# Mutating a minibinder against a bacterial CBS domain protein

The target was a CBS domain-containing protein from a Solirubrobacterales bacterium.

Target sequence: MTSQSPSLSRILVRDCMHHGMLSCGPDDSLRDVAAVMANHRVHAVLISDRPGGRPLGVVNHLDVAAAVARGEAEATARSTSHREPVTVSSDAPLQEAARLMSEHRVSHLLVVEGASGYPAGVLSTLDVARAYARR

The binder was a 94-residue miniprotein.

Starting sequence: SLYDDLLEYLGQRGVFYVEIGDSVLFILPKRKGDKIVFEIEDIKTGIKYTAILDKNDNVKVSKELRKAFKKEEIEKVFEKVLKGLRTHVEEIKQ

The predicted pose of the binder on its target:
Amino acid sequence: MTSQSPSLSRILVRDCMHHGMLSCGPDDSLRDVAAVMANHRVHAVLISDRPGGRPLGVVNHLDVAAAVARGEAEATARSTSHREPVTVSSDAPLQEAARLMSEHRVSHLLVVEGASGYPAGVLSTLDVARAYARR
Amino acid sequence: SLYDDLLEYLGQRGVFYVEIGDSVLFILPKRKGDKIVFEIEDIKTGIKYTAILDKNDNVKVSKELRKAFKKEEIEKVFEKVLKGLRTHVEEIKQ
Repeated sequence: MTSQSPSLSRILVRDCMHHGMLSCGPDDSLRDVAAVMANHRVHAVLISDRPGGRPLGVVNHLDVAAAVARGEAEATARSTSHREPVTVSSDAPLQEAARLMSEHRVSHLLVVEGASGYPAGVLSTLDVARAYARR
Repeated sequence: SLYDDLLEYLGQRGVFYVEIGDSVLFILPKRKGDKIVFEIEDIKTGIKYTAILDKNDNVKVSKELRKAFKKEEIEKVFEKVLKGLRTHVEEIKQ
């Protein structure tokens, strides 16, 4: 809070985020999750028990890379989703989202909307960079 | 059109959670042959609804959904869903 760009503080997460997510089940293989990422050009996938179920976590491309580095042939969405998803409100200033990304060293935030806490979409460091470049 | 793009690019894994009134709708777009169908569930009540995207990119919602929520609330829900779908398709096509 000691230094902020006025234009970044007026930009909201909902203005830059991707609405909706692709999802996989917790017992899906990491190979299948990675294929979803590759085929749909997304870097994060929601993990949930069932369509409309409670979000269990997010797997991102760094999680895939980490599993590959550890040689985990039997990795699943559940076993690679070891991090609690970092969340941000869709109504939050983009600058708050960027701070959370930097502070938690994550490339993606799960965006939640309203008081419900359900996932509205995803915000990436690329989304932040695009907004910064357009200001 | 978004309809045409979704017939080509829509997978079965896209999901949306969107607030409506004091509830949340879970919305799953699916391609069924030459139809784009939205399978919908009110998460708080468990009640299920449907909608379709027609060839002109207009959303036609079920009678049950129109009875459950205000027209303008439903329109805002699908504004978000269609925006998200357009963005996803644009990313795939690049």

The site on the target comprised a strand (M21 to C24), the loop preceding it, a helix bearing V36 and H40, and loops around G52 and Y118. All structures and outcomes here are computed predictions, untested by experiment. Each mutant was built from and compared with the best design so far, called the template.

## Mutant 1: R13I and F26H

R13I and F26H in the binder were predicted to weaken binding greatly. Binder R13, in a loop, had hydrogen bonded to target S23, formed a salt bridge with D28 and lain against L22, C24 and V36. Binder F26, on the second strand, had covered target P51 and G52. The mutant had no reliable pose, so neither mutation could be singled out.

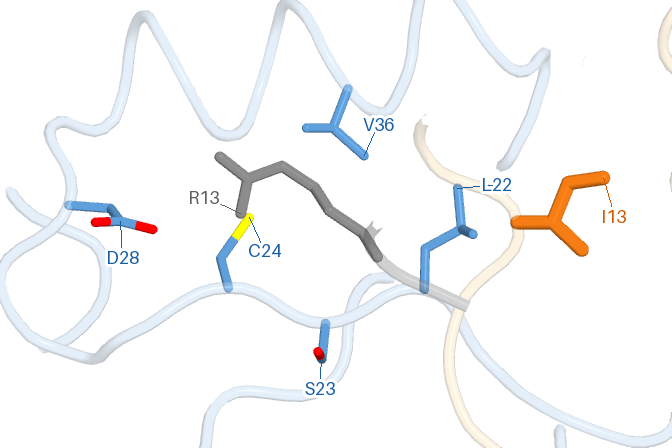
R13I laid onto the template's pose, with the old side chain gray, the new one orange, and target residues, including S23, D28 and V36, blue. Throughout, dashed lines are the polar contacts of just the one model drawn; the discussion ignores those that don't recur across predictions.

## Mutant 2: E19N and G84H

E19N with G84H rendered the binder far less potent in the model. On the binder's first strand, E19 had hydrogen bonded to target A115 and S116, while G84, on the third helix, had grazed target H19. Lost hydrogen bonds or crowding by histidine might have been responsible, but no dependable complex emerged.

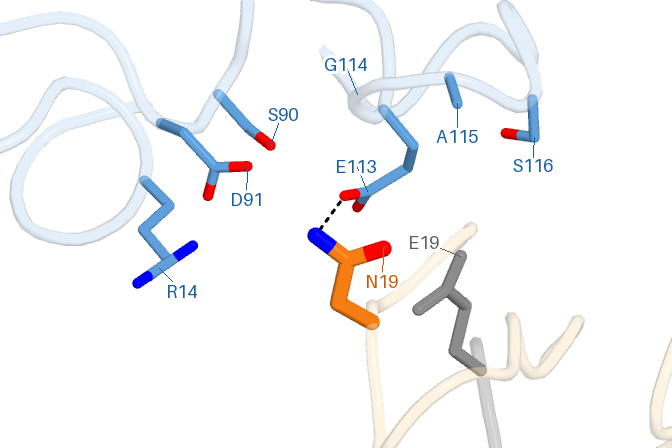
E19N with target E113, G114, A115 and S116.

## Mutant 3: F16L and E91K

The F16L/E91K mutant was predicted to lose much of its affinity. Binder F16 had rested against target H19 and G20, and binder E91 had formed a salt bridge with target R130. Leucine removed a flat ring and lysine reversed a charge. Either could have mattered, as the binder could not be placed with confidence.

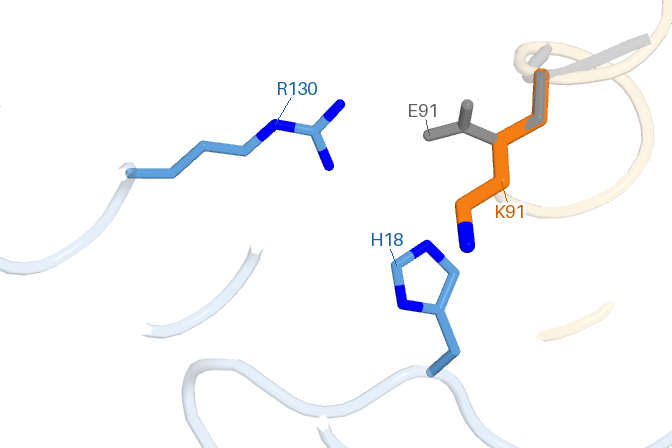
E91K laid onto the template's pose, with target H18 and R130.

## Mutant 4: F16H and Y17W

When F16H and Y17W were introduced, the computed verdict was impairment. Binder H16 still met target H19 and G20. On the same strand, W17 kept tyrosine's packing on target G52, Y118 and P119 and reached L46, but lost the hydrogen bond to the G53 backbone. Binder R13 also lost its salt bridge and part of its bonding to target S23, suggesting a shift that new contacts elsewhere did not offset.

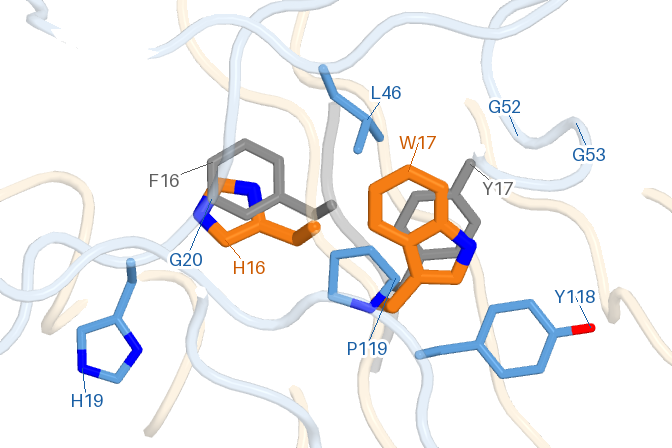
Y17W and F16H with target H19, G20, L46, G53 and Y118.

## Mutant 5: Y17Q and Q94N

The model returned severely impaired binding for Y17Q with Q94N. The binder's terminal Q94 had bonded to target R41 through its backbone, which asparagine could in principle also do. Loss of the Y17 ring from target Y118 and P119 seemed the likelier cause, although no trustworthy pose was available to check this.

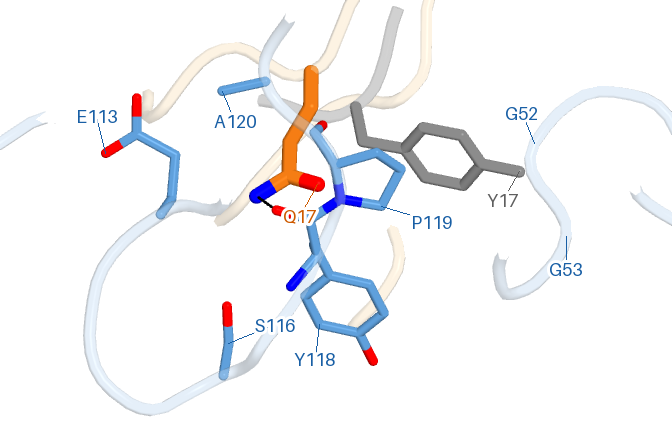
Y17Q with target G52, G53, Y118 and P119.

## Mutant 6: Q12G and E91Q

Q12G and E91Q in the binder were predicted to strengthen binding, and this mutant became the template. Binder loop position 12 made no steady contact before or after. Q91, on the third helix, gave up the salt bridge to target R130 and only brushed R41, while binder Y17 lost its packing on target G52. These contacts did not explain the gain.

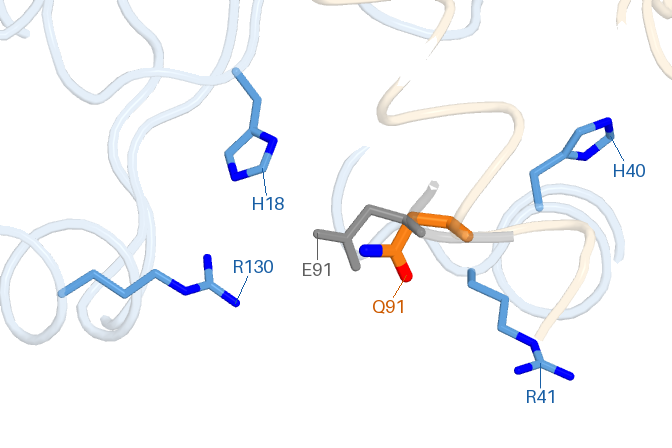
E91Q with target H40, R41 and R130.

## Mutant 7: V15Q and Y17F

V15Q with Y17F made the binder less potent by prediction. Binder Q15 kept the backbone hydrogen bond to target M21 but traded valine's packing on S23 for a hydrogen bond. Binder F17 packed on target G52, Y118 and P119, yet had no hydroxyl to offer the G53 backbone. Either exchange could have carried the cost.

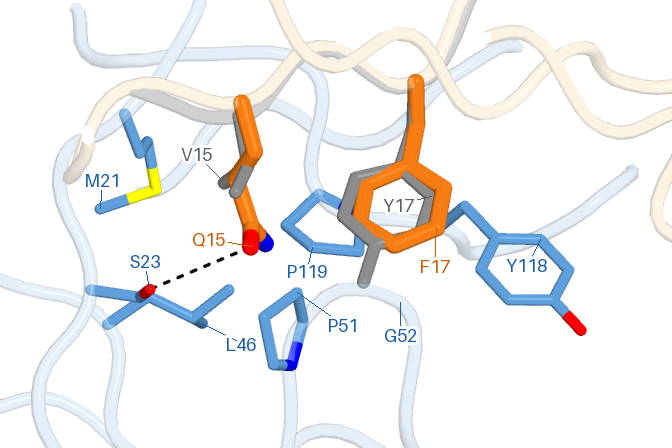
Y17F and V15Q with target M21, S23, G52, Y118 and P119.

## Mutant 8: F16Q and Q91E

The F16Q/Q91E mutant was expected to lose affinity sharply, and it found no convincing pose. Glutamate at binder position 91 had been compatible with a defined complex in the starting design. Suspicion therefore fell mainly on position 16, where a flexible amide replaced the ring covering target H19 and G20.

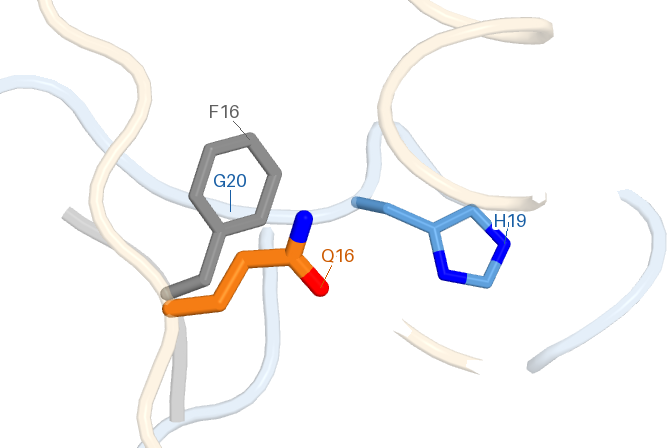
F16Q with target H19 and G20.

## Mutant 9: V18T and E19D

With V18T and E19D in place, the predicted verdict was improvement, and both were carried forward. Binder V18 had made no steady contact, whereas threonine, similar in shape but polar, hydrogen bonded to target E113. In the template, binder E19 had held its negative charge close to that same glutamate. The shorter D19 still packed against it, perhaps with less repulsion.

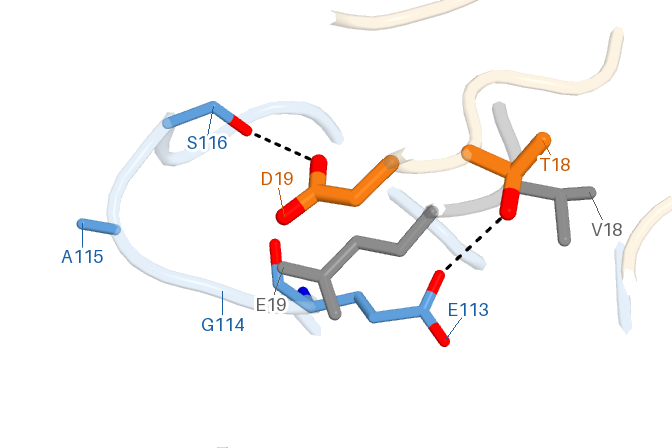
E19D and V18T with target E113 and S116.

## Mutant 10: V15A and K83M

For V15A with K83M, the model gave impaired binding. Binder A15 retained the backbone bond to target M21 but no longer reached S23. On the binder's third helix, M83 packed against target H19, which lysine had only skimmed. That contact apparently could not make up for the loss of valine, a good strand former.

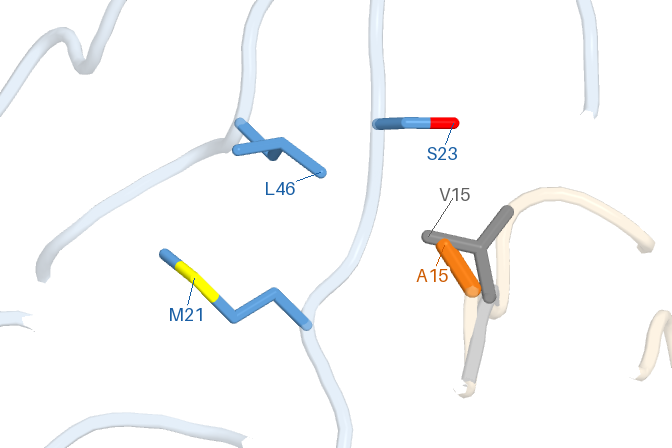
V15A with target M21, S23 and L46.

## Mutant 11: Y17V and Q94E

Y17V and Q94E in the binder weakened predicted binding considerably. Binder V17 still touched target Y118 but lost P119 and the hydrogen bond to G53, and neighboring contacts rearranged. Binder E94 added a salt bridge to target R41, so the missing tyrosine was the more plausible cause.

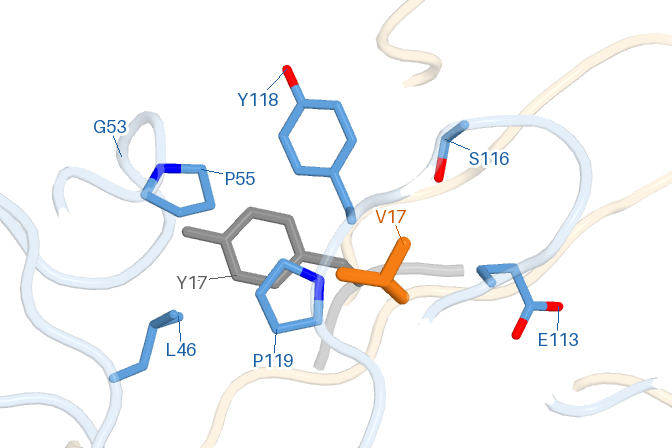
Y17V with target G53, Y118 and P119.

## Mutant 12: R13M and F26I

R13M with F26I left the binder about as potent in the model, and the template stayed. Binder M13 lost the salt bridge to target D28 but kept backbone pairing with S23 and packed on V36 and H40. Binder I26 held target G52, while binder L28 took over P51. Nonpolar packing may have compensated for the lost polar contacts.

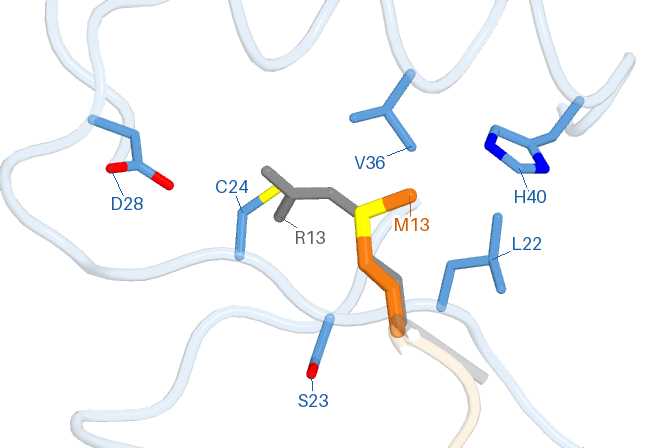
R13M with target S23, D28, V36 and H40.

## Mutant 13: R13Q and E41R

The R13Q/E41R mutant was predicted to lose affinity. Binder Q13 kept only backbone pairing with target S23, offering neither arginine's salt bridge nor methionine's packing on V36. This probably outweighed a new hydrogen bond to the target G52 backbone from binder position 41, on the third strand, which had previously made no steady contact.

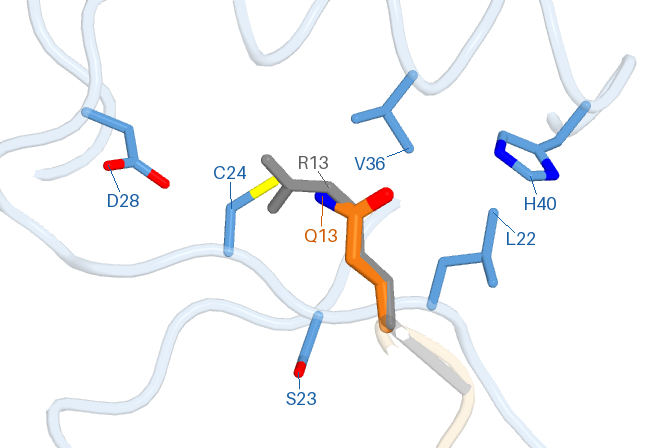
R13Q with target S23, D28 and V36.

## Mutant 14: V15N and T87N

Once V15N and T87N were introduced, the modelled result was impairment. Like glutamine earlier, binder N15 hydrogen bonded to target S23 instead of packing on it. Binder N87, on the third helix, largely withdrew from target H18, and binder R13 lost a backbone bond to target S23. A polar side chain again seemed a poor substitute for V15.

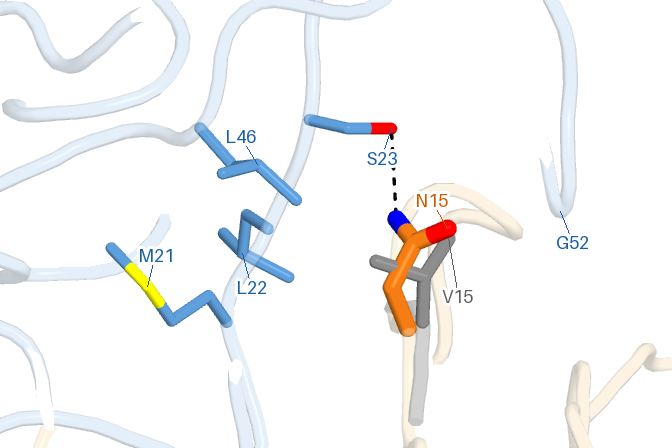
V15N with target M21, L22 and S23.

## Mutant 15: R13E and E41W

The prediction for R13E with E41W was heavily impaired binding. Binder E13 stayed bonded to target S23 but lost V36 and the salt bridge to D28, whose negative charge would be expected to repel it. Binder W41 gained packing on target P51 and G52, while binder T18 lost its bond to target E113.

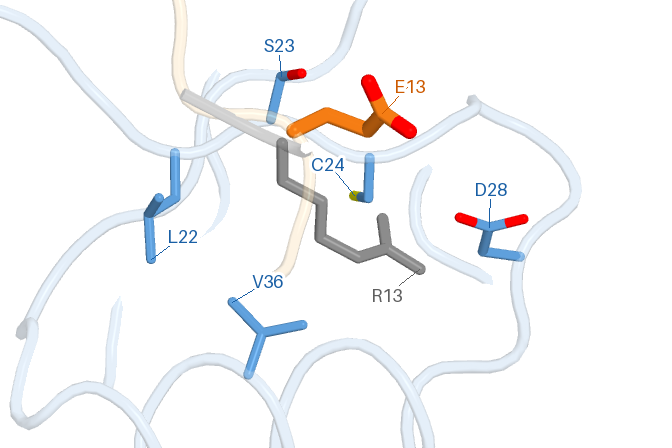
R13E with target S23, D28 and V36.

## Mutant 16: G14Y and T87D

G14Y and T87D in the binder were predicted to strengthen binding, and both entered the template. Binder G14, on the first strand, had scarcely reached target M21 and L22. Tyrosine packed along target H19 through L22 and hydrogen bonded to the backbone of H19 and G20. Binder D87 made only glancing contact with target H18, so the tyrosine probably supplied the gain, although it was not tested alone.

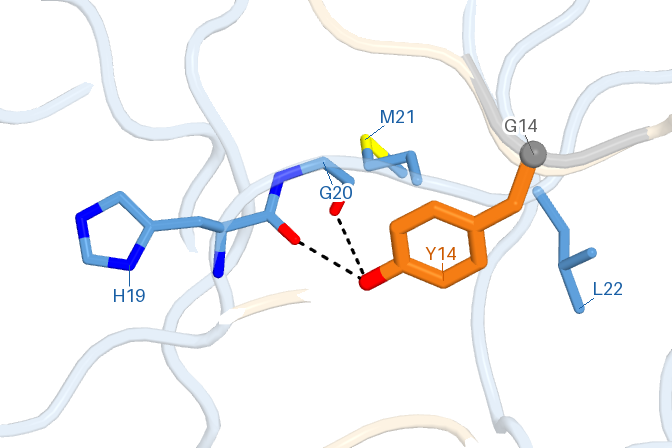
G14Y with target H19, G20, M21 and L22.

## Mutant 17: V15F and Q91E

V15F with Q91E rendered the binder much less potent by computation. Binder F15 packed more widely, on target M21, S23 and L46, but binder R13, Y14 and T18 each lost hydrogen bonding, suggesting that the ring displaced the strand. Binder position 91 gave up the hydrogen bond and packing it had by then formed with target R41, regaining the R130 salt bridge.

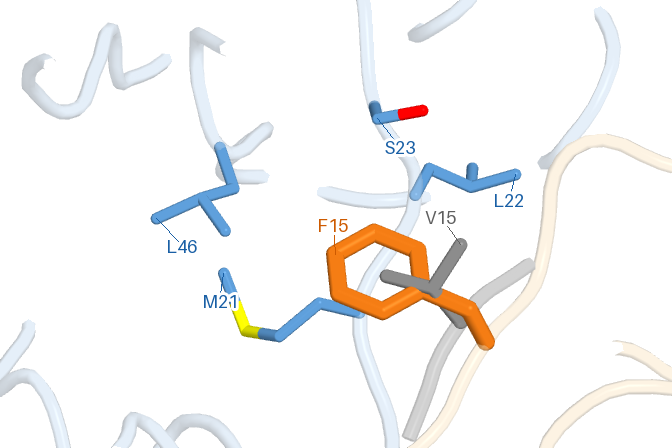
V15F with target M21, S23 and L46.

## Mutant 18: V24H and G84N

The V24H/G84N mutant was expected to suffer a large loss of affinity. On the binder's second strand, H24 extended valine's contact with target Y118 to E113 and S116, while binder N84 grazed target H18 through G20. Binder Y17 lost target Y118, and binder Y14 lost target H19. The larger side chains may have crowded both tyrosines out of position.

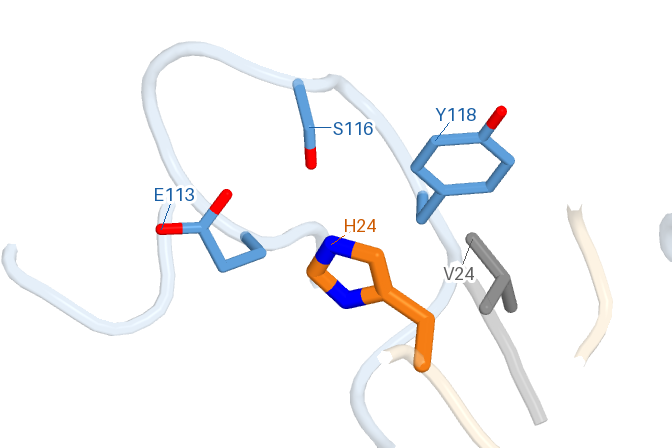
V24H with target E113, S116 and Y118.

## The final design

Mutant 16 was the best overall. It carried Q12G, G14Y, V18T, E19D, T87D and E91Q, had a confidently modelled interface, and was predicted to bind far better than the starting design.

Final sequence: SLYDDLLEYLGGRYVFYTDIGDSVLFILPKRKGDKIVFEIEDIKTGIKYTAILDKNDNVKVSKELRKAFKKEEIEKVFEKVLKGLRDHVEQIKQ

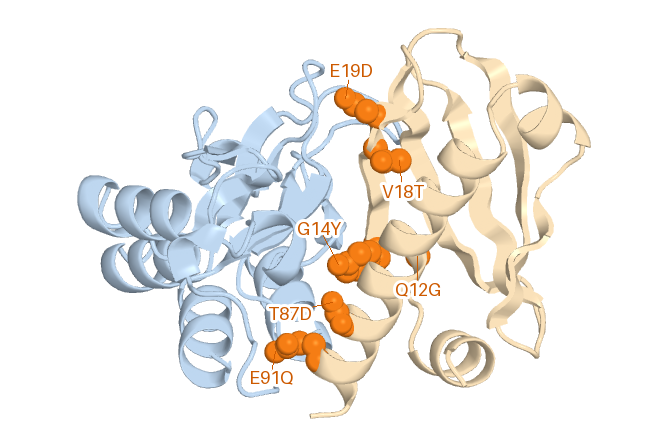
The final complex, with the target pale blue, the binder pale orange and side chains that differ from the start as orange spheres.

## What the target wants from a binder

The predictions favored an interface carried by binder positions 13 to 19, with backbone bonds to target M21 and S23. Because mutations came in pairs, individual preferences remained inferences. Position 13 suited a long side chain reaching target V36, either arginine, which also paired with D28, or methionine. The best design had tyrosine at 14 along the target's H19 loop, compact valine at 15 and phenylalanine at 16. Tyrosine at 17 both packed on target Y118 and bonded to G53. Threonine at 18 and aspartate at 19 suited the surface around target E113, and neutral glutamine at 91 lay against target R41.

The predictions disfavored a negative charge at binder position 13, smaller, polar or bulkier replacements for V15, and every tested substitute for F16 or Y17. Added bulk at positions 24 and 84 also fared badly. New contacts tended not to help when the first strand lost its existing ones.